Scientist: The target is a bacterial MmcQ-like protein: MTKKKTLEHWREVCSAKPGSEEQTPFGPETLVYKVGGKMFALLGITPPLSMNLKCDPQEALIIRESFSDVTPGYHMNKKHWNTINLESDLDPELIYGWIEDSYDLVVKGLPKSTRQALERGENTED

The starting antibody Fv is: VH: EVQLVQSGAEVKKPGESLKISCKGSGYIPKSILFGWVRQMPGKGLEWMGIIYLSDSDTRYSPSFQGQVTISADKSITTAYLQWSSLKASDTAMYYCARGVHPIGFHYWGQGTLVTVSS VL: DIVMTQTPLSSPVTLGQPASISCRSSQSLRSKGGLNYLSWLQQRPGQPPRLLIYDASYQASGVPDRFSGSGAGTDFTLKISRVEAEDVGVYYCMQTTQEPYTFGGGTKVEIK

Folding the sequences together gives this model.
Amino acid sequence: MTKKKTLEHWREVCSAKPGSEEQTPFGPETLVYKVGGKMFALLGITPPLSMNLKCDPQEALIIRESFSDVTPGYHMNKKHWNTINLESDLDPELIYGWIEDSYDLVVKGLPKSTRQALERGENTED
Amino acid sequence: EVQLVQSGAEVKKPGESLKISCKGSGYIPKSILFGWVRQMPGKGLEWMGIIYLSDSDTRYSPSFQGQVTISADKSITTAYLQWSSLKASDTAMYYCARGVHPIGFHYWGQGTLVTVSS
Amino acid sequence: DIVMTQTPLSSPVTLGQPASISCRSSQSLRSKGGLNYLSWLQQRPGQPPRLLIYDASYQASGVPDRFSGSGAGTDFTLKISRVEAEDVGVYYCMQTTQEPYTFGGGTKVEIK
């Protein structure tokens, strides 16, 4: 039997991003992933499993109109964040792409020196 | 329902130029990349390079750097592979694929057969 | 470059029997997060490659349950629990840990 996607899988995906650091600033039920001190993903561990991801506001509207399993960010700025239902039948490629998009959006907003350190594989924390 | 549709087979002579295409359908996240893979007759698979459709960031295998041009047109969700001067040794099947780095390629096109002969 | 070595080169199998394909990488494919960036592709005769398994062990959409992947680091295995006639073809492993992306040499599965 092929391995099913679990909480641990999504933790591994988010943790693998260069410079990613896992924290629990809002308590144990939400895993927060930061790069350069800025959040790029929030993983809710209480079922149903969900992930909040940062998104361009116009892109966020398109995604929500196209996918019922994507909703405005729960407990987040609803203009810039989406909530993804991880227990849905969404194509995993989309979810991986949205994680990457969130990460890239956050990295683009980091100081130039921090971005350059990430490209060299150095530990970066502001 | 995600499909990658490649342009049709090509029969060319050495020295001619060629541009083949790979069109994606449906919604595509910005970080999705398209890749080109060569398969010479009776041989295995060779990664040629990738392009991010959103910003045209392009990466080549060292074996193909300077030999081909990978490009994209975001407005029609299409990636391209281009030769300025074909050689007989370019005869092969060319596949496009799409995915997310570093997870890999989830979807593959049907292939474009390129035949280069005198 | 990461060299990918597949064994066996050819795997003739009786219908309904299992098949096992090995892939070894010259460098670890394991990420900091514990993922292994190894894919298995199937290429049936005259057809394009098709993704079977990604991240070493995760089944792609629409792939029959008889296909499973395992392994970590440098050693990976694709198993077909009961080979069917439609499983004839060449199977490739592929790493996407670093550029250039590289493939194994392929393993031909055929019915004897």
């Amino acid at each position: 039997m092929t391995k099913k996607k679990t909480l641990e899988h999504w933790r591994e995906v988010c943790s693998a991003k260069p410079g990613s650091e896992e924290q629990t600033p809002f308590g144990p039920e939400t895993l927060v992933y930061k790069v350069g001190g800025k959040m790029f993903a929030l993983l809710g561990i209480t079922p149903p499993l969900s992930m909040n991801l940062k998104c361009d506001p116009q892109e966020a509207l398109i995604i929500r109109e196209s996918f019922s399993d994507v909703t405005p960010g729960y407990h987040m700025n609803k203009k810039h964040w989406n909530t993804i239902n991880l227990e849905s039948d969404l194509d995993p490629e989309l979810i991986y792409g949205w994680i990457e998009d969130s990460y890239d959006l956050v990295v683009k907003g980091l100081p130039k020196s921090t971005r350059q350190a990430l490209e060299r594989g150095e530990n970066t924390e502001d | 329902e995600v499909q990658l549709v490649q342009s049709g087979a090509e029969v060319k002579k050495p020295g001619e130029s060629l541009k083949i295409s790979c069109k994606g359908s449906g919604y595509i996240p910005k970080s999705i990349l398209f890749g080109w893979v060569r398969q010479m007759p009776g041989k295995g698979l060779e990664w040629m390079g990738i392009i991010y459709l959103s910003d045209s960031d392009t990466r080549y295998s060292p074996s193909f750097q300077g030999q081909v041009t990978i490009s994209a047109d975001k407005s029609i969700t299409t990636a391209y592979l281009q030769w300025s001067s074909l050689k007989a040794s370019d005869t092969a099947m060319y596949y496009c694929a799409r995915g997310v780095h570093p997870i890999g390629f989830h979807y593959w096109g049907q292939g474009t057969l390129v035949t280069v002969s005198s | 470059d990461i060299v990918m070595t597949q064994t066996p080169l050819s795997s003739p199998v009786t219908l309904g029997q299992p098949a096992s394909i090995s892939c070894r990488s010259s460098q670890s494919l394991r990420s900091k997060g514990g993922l292994n960036y190894l894919s298995w592709l199937q290429q049936r005769p005259g057809q394009p490659p098709r993704l079977l398994i990604y991240d070493a062990s995760y089944q792609a959409s629409g792939v029959p349950d008889r296909f499973s992947g395992s392994g970590a680091g440098t050693d990976f295995t694709l198993k077909i629990s009961r080979v069917e006639a439609e499983d004839v073809g060449v199977y490739y492993c592929m790493q996407t840990t670093q550029e250039p992306y590289t493939f194994g040499g392929g393993t031909k599965v055929e019915i004897k």

Colleague: All structures and outcomes here are predictions from a model, with no experimental test behind them.

Scientist: Numbering each chain sequentially, with H: and L: for the antibody's heavy and light chains and no prefix for the target, what does L:L35→N do?

Colleague: This CDR-L1 leucine rests against E12 and V13 on a target helix. The variant ranks far lower than the start. No reliable binding arrangement emerges, perhaps because a polar amide replaces leucine's hydrophobic packing poorly.

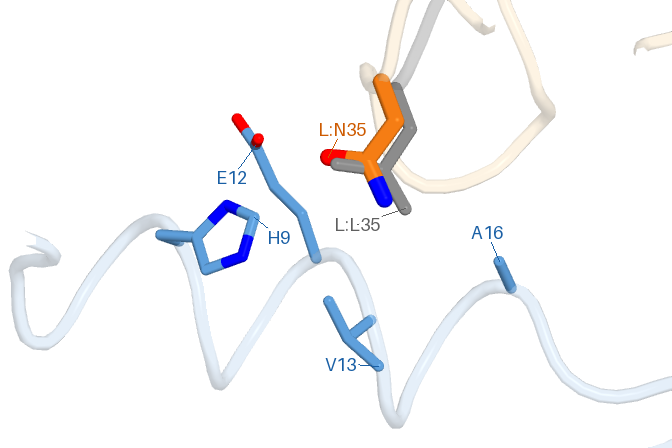
L:L35→N is shown with the old side chain in gray, the new in orange, and target residues H9, E12, V13 and A16 in blue. The close-ups each come from a single predicted structure, whose polar contacts are dashed; the text goes by what most predictions agree on, which may be fewer bonds.

Scientist: What about L:S57→V, in CDR-L2?

Colleague: The serine only grazes K3. Predicted affinity holds about level, so the start remains the running best. Valine does pack against K3, but that contact apparently adds little.

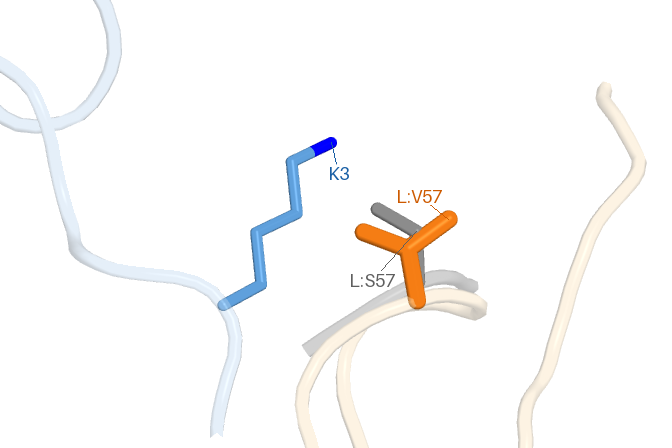
L:S57→V is shown beside target K3.

Scientist: And L:L35→S, replacing the leucine that meets E12 and V13?

Colleague: It ranks lower, so leucine stays. Serine just brushes E12 and loses V13, and is probably too small and polar to cover this patch.

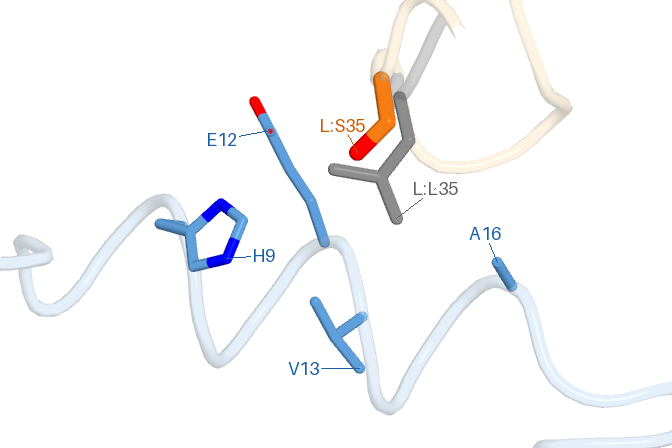
L:L35→S is shown with target H9, E12, V13 and A16.

Scientist: How does L:L35→Y fare at that same E12 and V13 contact?

Colleague: By the model, it is much less likely to bind than the start, and is dropped. The antibody cannot be placed with confidence. Leucine's shape may matter along with its hydrophobicity, making a bulky ring a poor substitute.

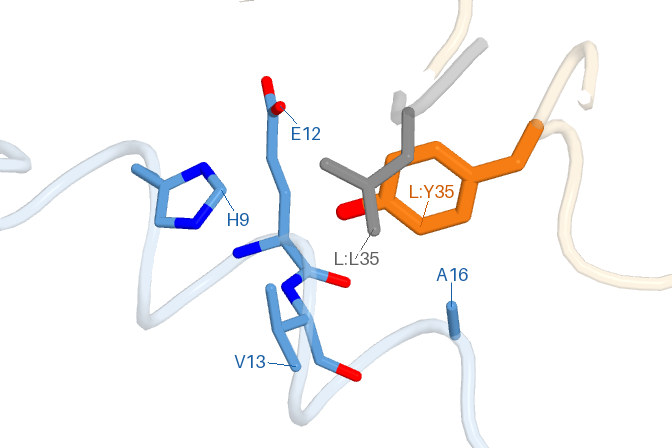
L:L35→Y is shown with target H9, E12, V13 and A16.

Scientist: What happens with L:D55→S?

Colleague: This CDR-L2 aspartate makes marginal contact with H9. Predicted affinity rises, and the variant becomes the running best. Serine has no consistent target contact, so the contacts don't explain the gain. Removing a negative charge near an acidic target surface might help.

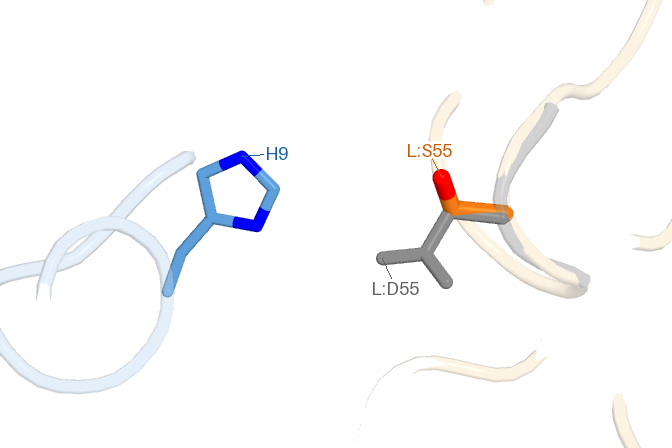
L:D55→S is shown beside target H9.

Scientist: On that background, what about H:H101→R/H:P102→K?

Colleague: Both lie in CDR-H3, where the histidine skims E100 and the proline has no steady partner. The modelled interaction gets stronger, and both changes join the running best. Arginine forms salt bridges with E100 and E122, though it also approaches the positive K17. Lysine finds no lasting contact, and H:V100 loses its packing on G97. Added positive charge plausibly suits these acidic surroundings, but neither change can be credited alone.

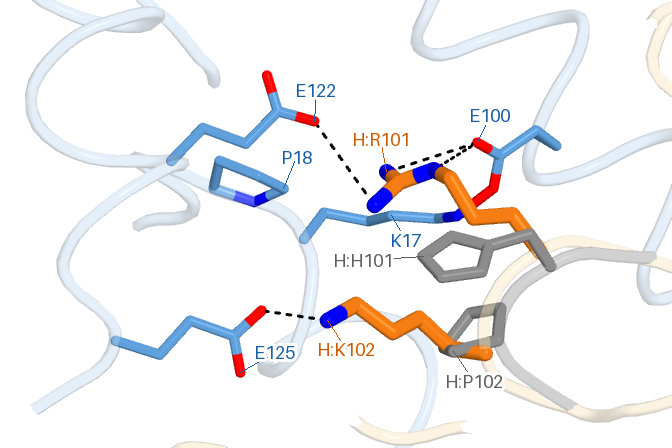
H:H101→R/H:P102→K is shown with target K17, P18, E100, E122 and E125.

Scientist: And L:G33→I/L:Y37→Q, in CDR-L1?

Colleague: The glycine lightly touches E12, S15 and A16, and the tyrosine grazes A16. This pair ranks far below the running best and is discarded. There is no dependable structure to interpret. Isoleucine might crowd the helix, or the loop might need tyrosine's support, but the effects can't be separated.

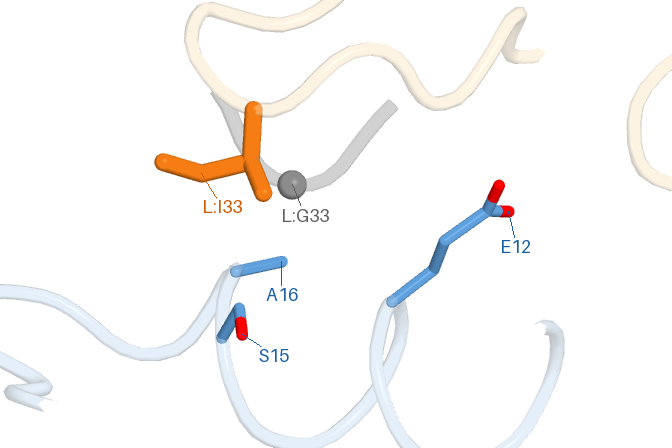
L:G33→I is shown with target E12, S15 and A16.

Scientist: What does H:H106→F do?

Colleague: This CDR-H3 histidine lies against E93 and Y96. The variant ranks higher and becomes the running best. Phenylalanine keeps both partners, while H:V100 gains packing on E100. A more hydrophobic ring probably fits better against Y96 and the carbon stem of E93.

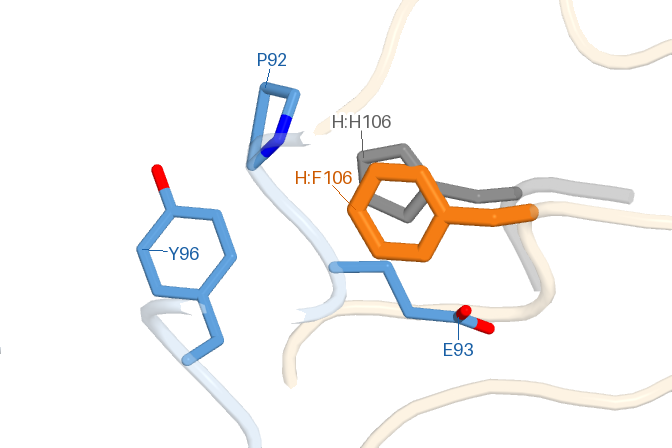
H:H106→F is shown with target P92, E93 and Y96.

Scientist: How about L:Q59→R?

Colleague: The glutamine, in CDR-L2, hydrogen-bonds to T2. The ranking hardly moves, so glutamine is kept. Arginine packs against T2 instead, apparently an even trade at the target's N-terminus.

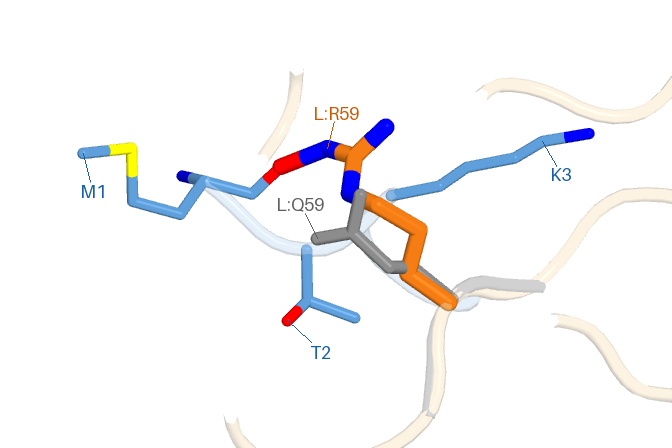
L:Q59→R is shown with target M1, T2 and K3.

Scientist: And H:R98→K/L:S57→T together?

Colleague: The CDR-H3 arginine packs against E93 and forms a salt bridge with it, while the serine brushes M1 and K3. Predicted affinity is essentially unchanged, and the running best stands. Lysine preserves the salt bridge without the packing, threonine hydrogen-bonds to K3, and H:S31 loses a hydrogen bond to the D101 backbone. Small gains and losses may cancel.

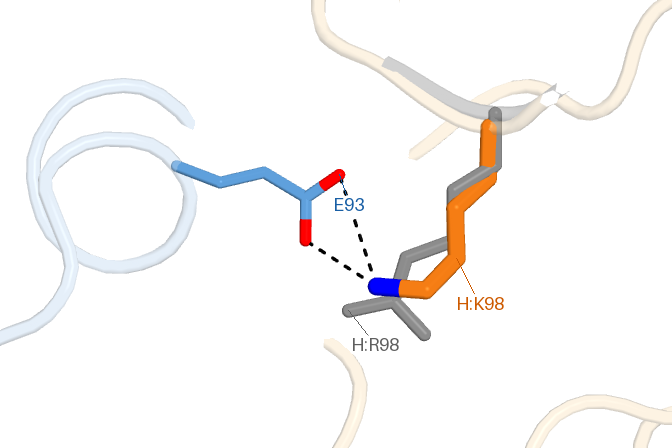
H:R98→K is shown beside target E93.

Scientist: What if L:L35→K replaces the leucine on E12 and V13?

Colleague: The modelled interaction gets much weaker, so leucine remains. Lysine makes no stable contact and the antibody shifts, with L:Y54 losing its packing on K5 and H:R101 moving away from K17. Despite the acidic E12, this spot seems to prefer a compact hydrophobic side chain to a positive one.

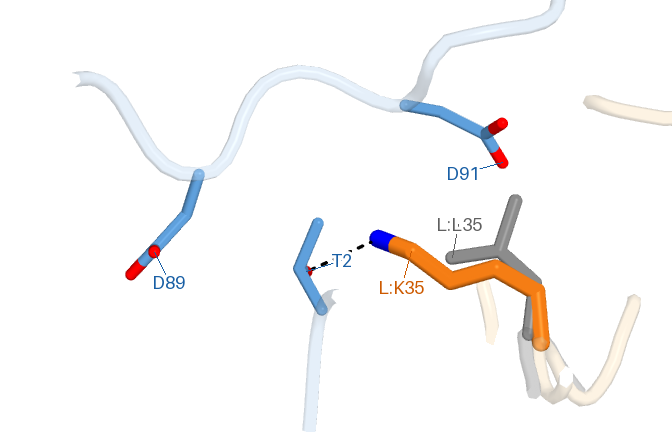
L:L35→K is shown with the old binder laid onto the new pose, alongside target T2, D89 and D91.

Scientist: What comes of H:I103→G/L:Y58→F?

Colleague: The CDR-H3 isoleucine sits against Y96. The CDR-L2 tyrosine contacts K3, K5 and H9, hydrogen-bonding to H9. Predicted affinity falls sharply, and neither change is kept. Glycine loses hold of the target, while phenylalanine packs against M1 and H9 without the hydrogen bond. Packing on E100 passes from H:V100 to H:R101, and L:Y54 picks up P92. Lost cover over Y96, a looser loop or the missing hydroxyl could each contribute.

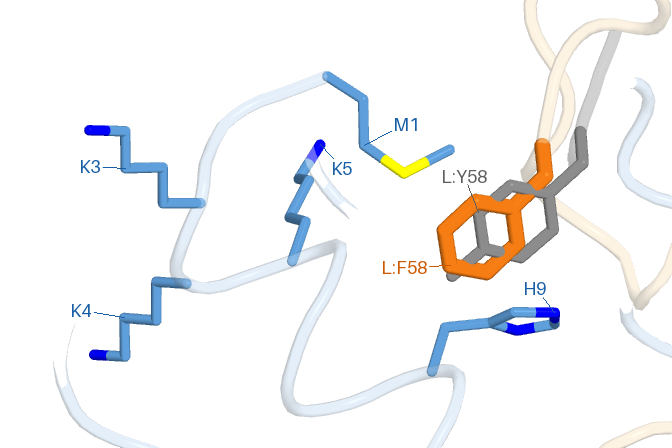
L:Y58→F is shown with target M1, K3, K4, K5 and H9.

Scientist: And the charge reversal H:K102→E?

Colleague: In the running best, this lysine rests against D126. The variant is about equally likely to bind, by the model, so lysine stays. Glutamate has no regular partner, and H:R101 no longer sits near K17. This suggests that positive charge at H:102 is dispensable.

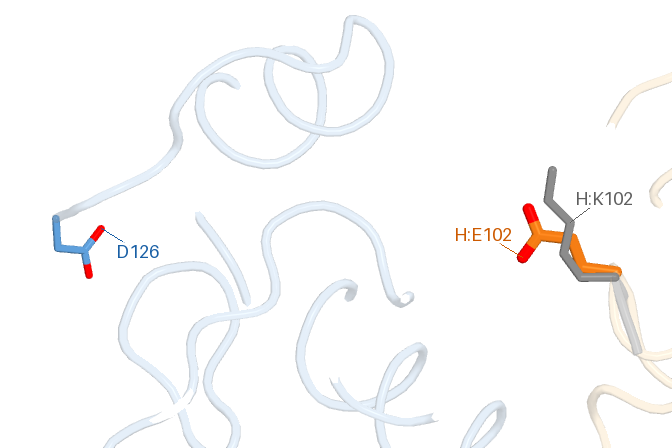
H:K102→E is shown beside target D126.

Scientist: What about H:R98→P, at the arginine that packs and pairs with E93?

Colleague: It ranks far lower and is set aside. No trustworthy complex is predicted. Proline cannot make the salt bridge that arginine and lysine share, and it may also distort the base of CDR-H3.

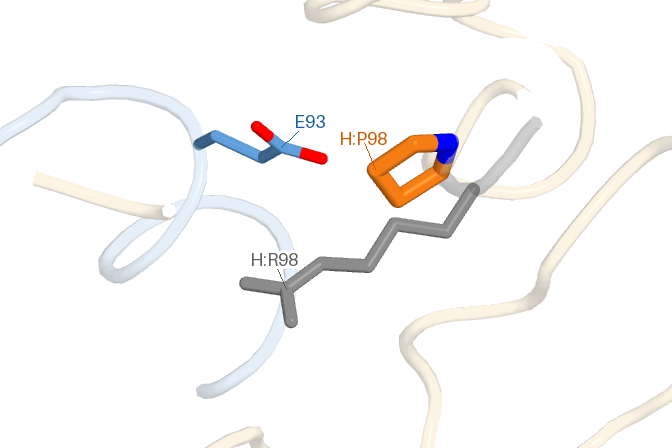
H:R98→P is shown beside target E93.

Scientist: Which design is best overall?

Colleague: The one carrying H:H101→R/H:P102→K/H:H106→F/L:D55→S, which ranks far higher than the start and has a confidently predicted interface. Its sequence is: VH: EVQLVQSGAEVKKPGESLKISCKGSGYIPKSILFGWVRQMPGKGLEWMGIIYLSDSDTRYSPSFQGQVTISADKSITTAYLQWSSLKASDTAMYYCARGVRKIGFFYWGQGTLVTVSS VL: DIVMTQTPLSSPVTLGQPASISCRSSQSLRSKGGLNYLSWLQQRPGQPPRLLIYSASYQASGVPDRFSGSGAGTDFTLKISRVEAEDVGVYYCMQTTQEPYTFGGGTKVEIK

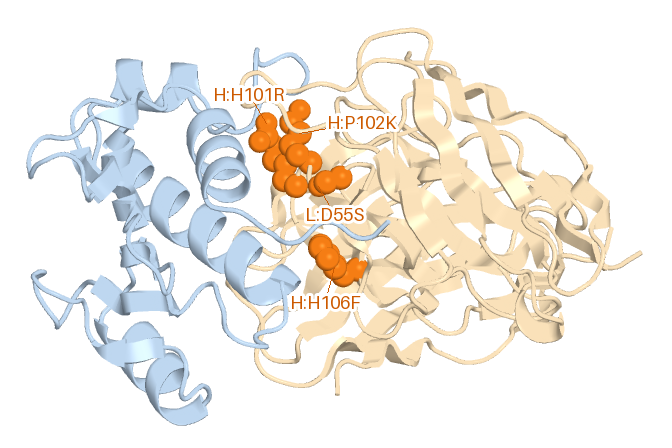
The whole final complex is shown with the target pale blue, the binder pale orange, and side chains that differ from the start as orange spheres.

Scientist: So what does this target want from a binder?

Colleague: The predictions favor aromatic and hydrophobic packing on its helices, edged by polar contacts. H:V100, H:I103, H:F106 and L:Y54 gather around Y96, with phenylalanine preferred to histidine at H:106. H:Y27 and H:P29 cover L94 and W98, H:K30 and H:S31 hydrogen-bond to D101, and H:Y107 to D91, although no variant probes those five.

They also favor leucine at L:35, a positive side chain at H:98 facing E93, and serine over aspartate at L:55. The H:R101/H:K102 pair helps, though the arginine's salt bridges don't persist in the final model. H:102, L:57 and L:59 tolerate the alternatives tried.

By the model, the things to avoid are polar, charged or bulky replacements at L:35, proline at H:98, and the pairs L:G33→I/L:Y37→Q and H:I103→G/L:Y58→F.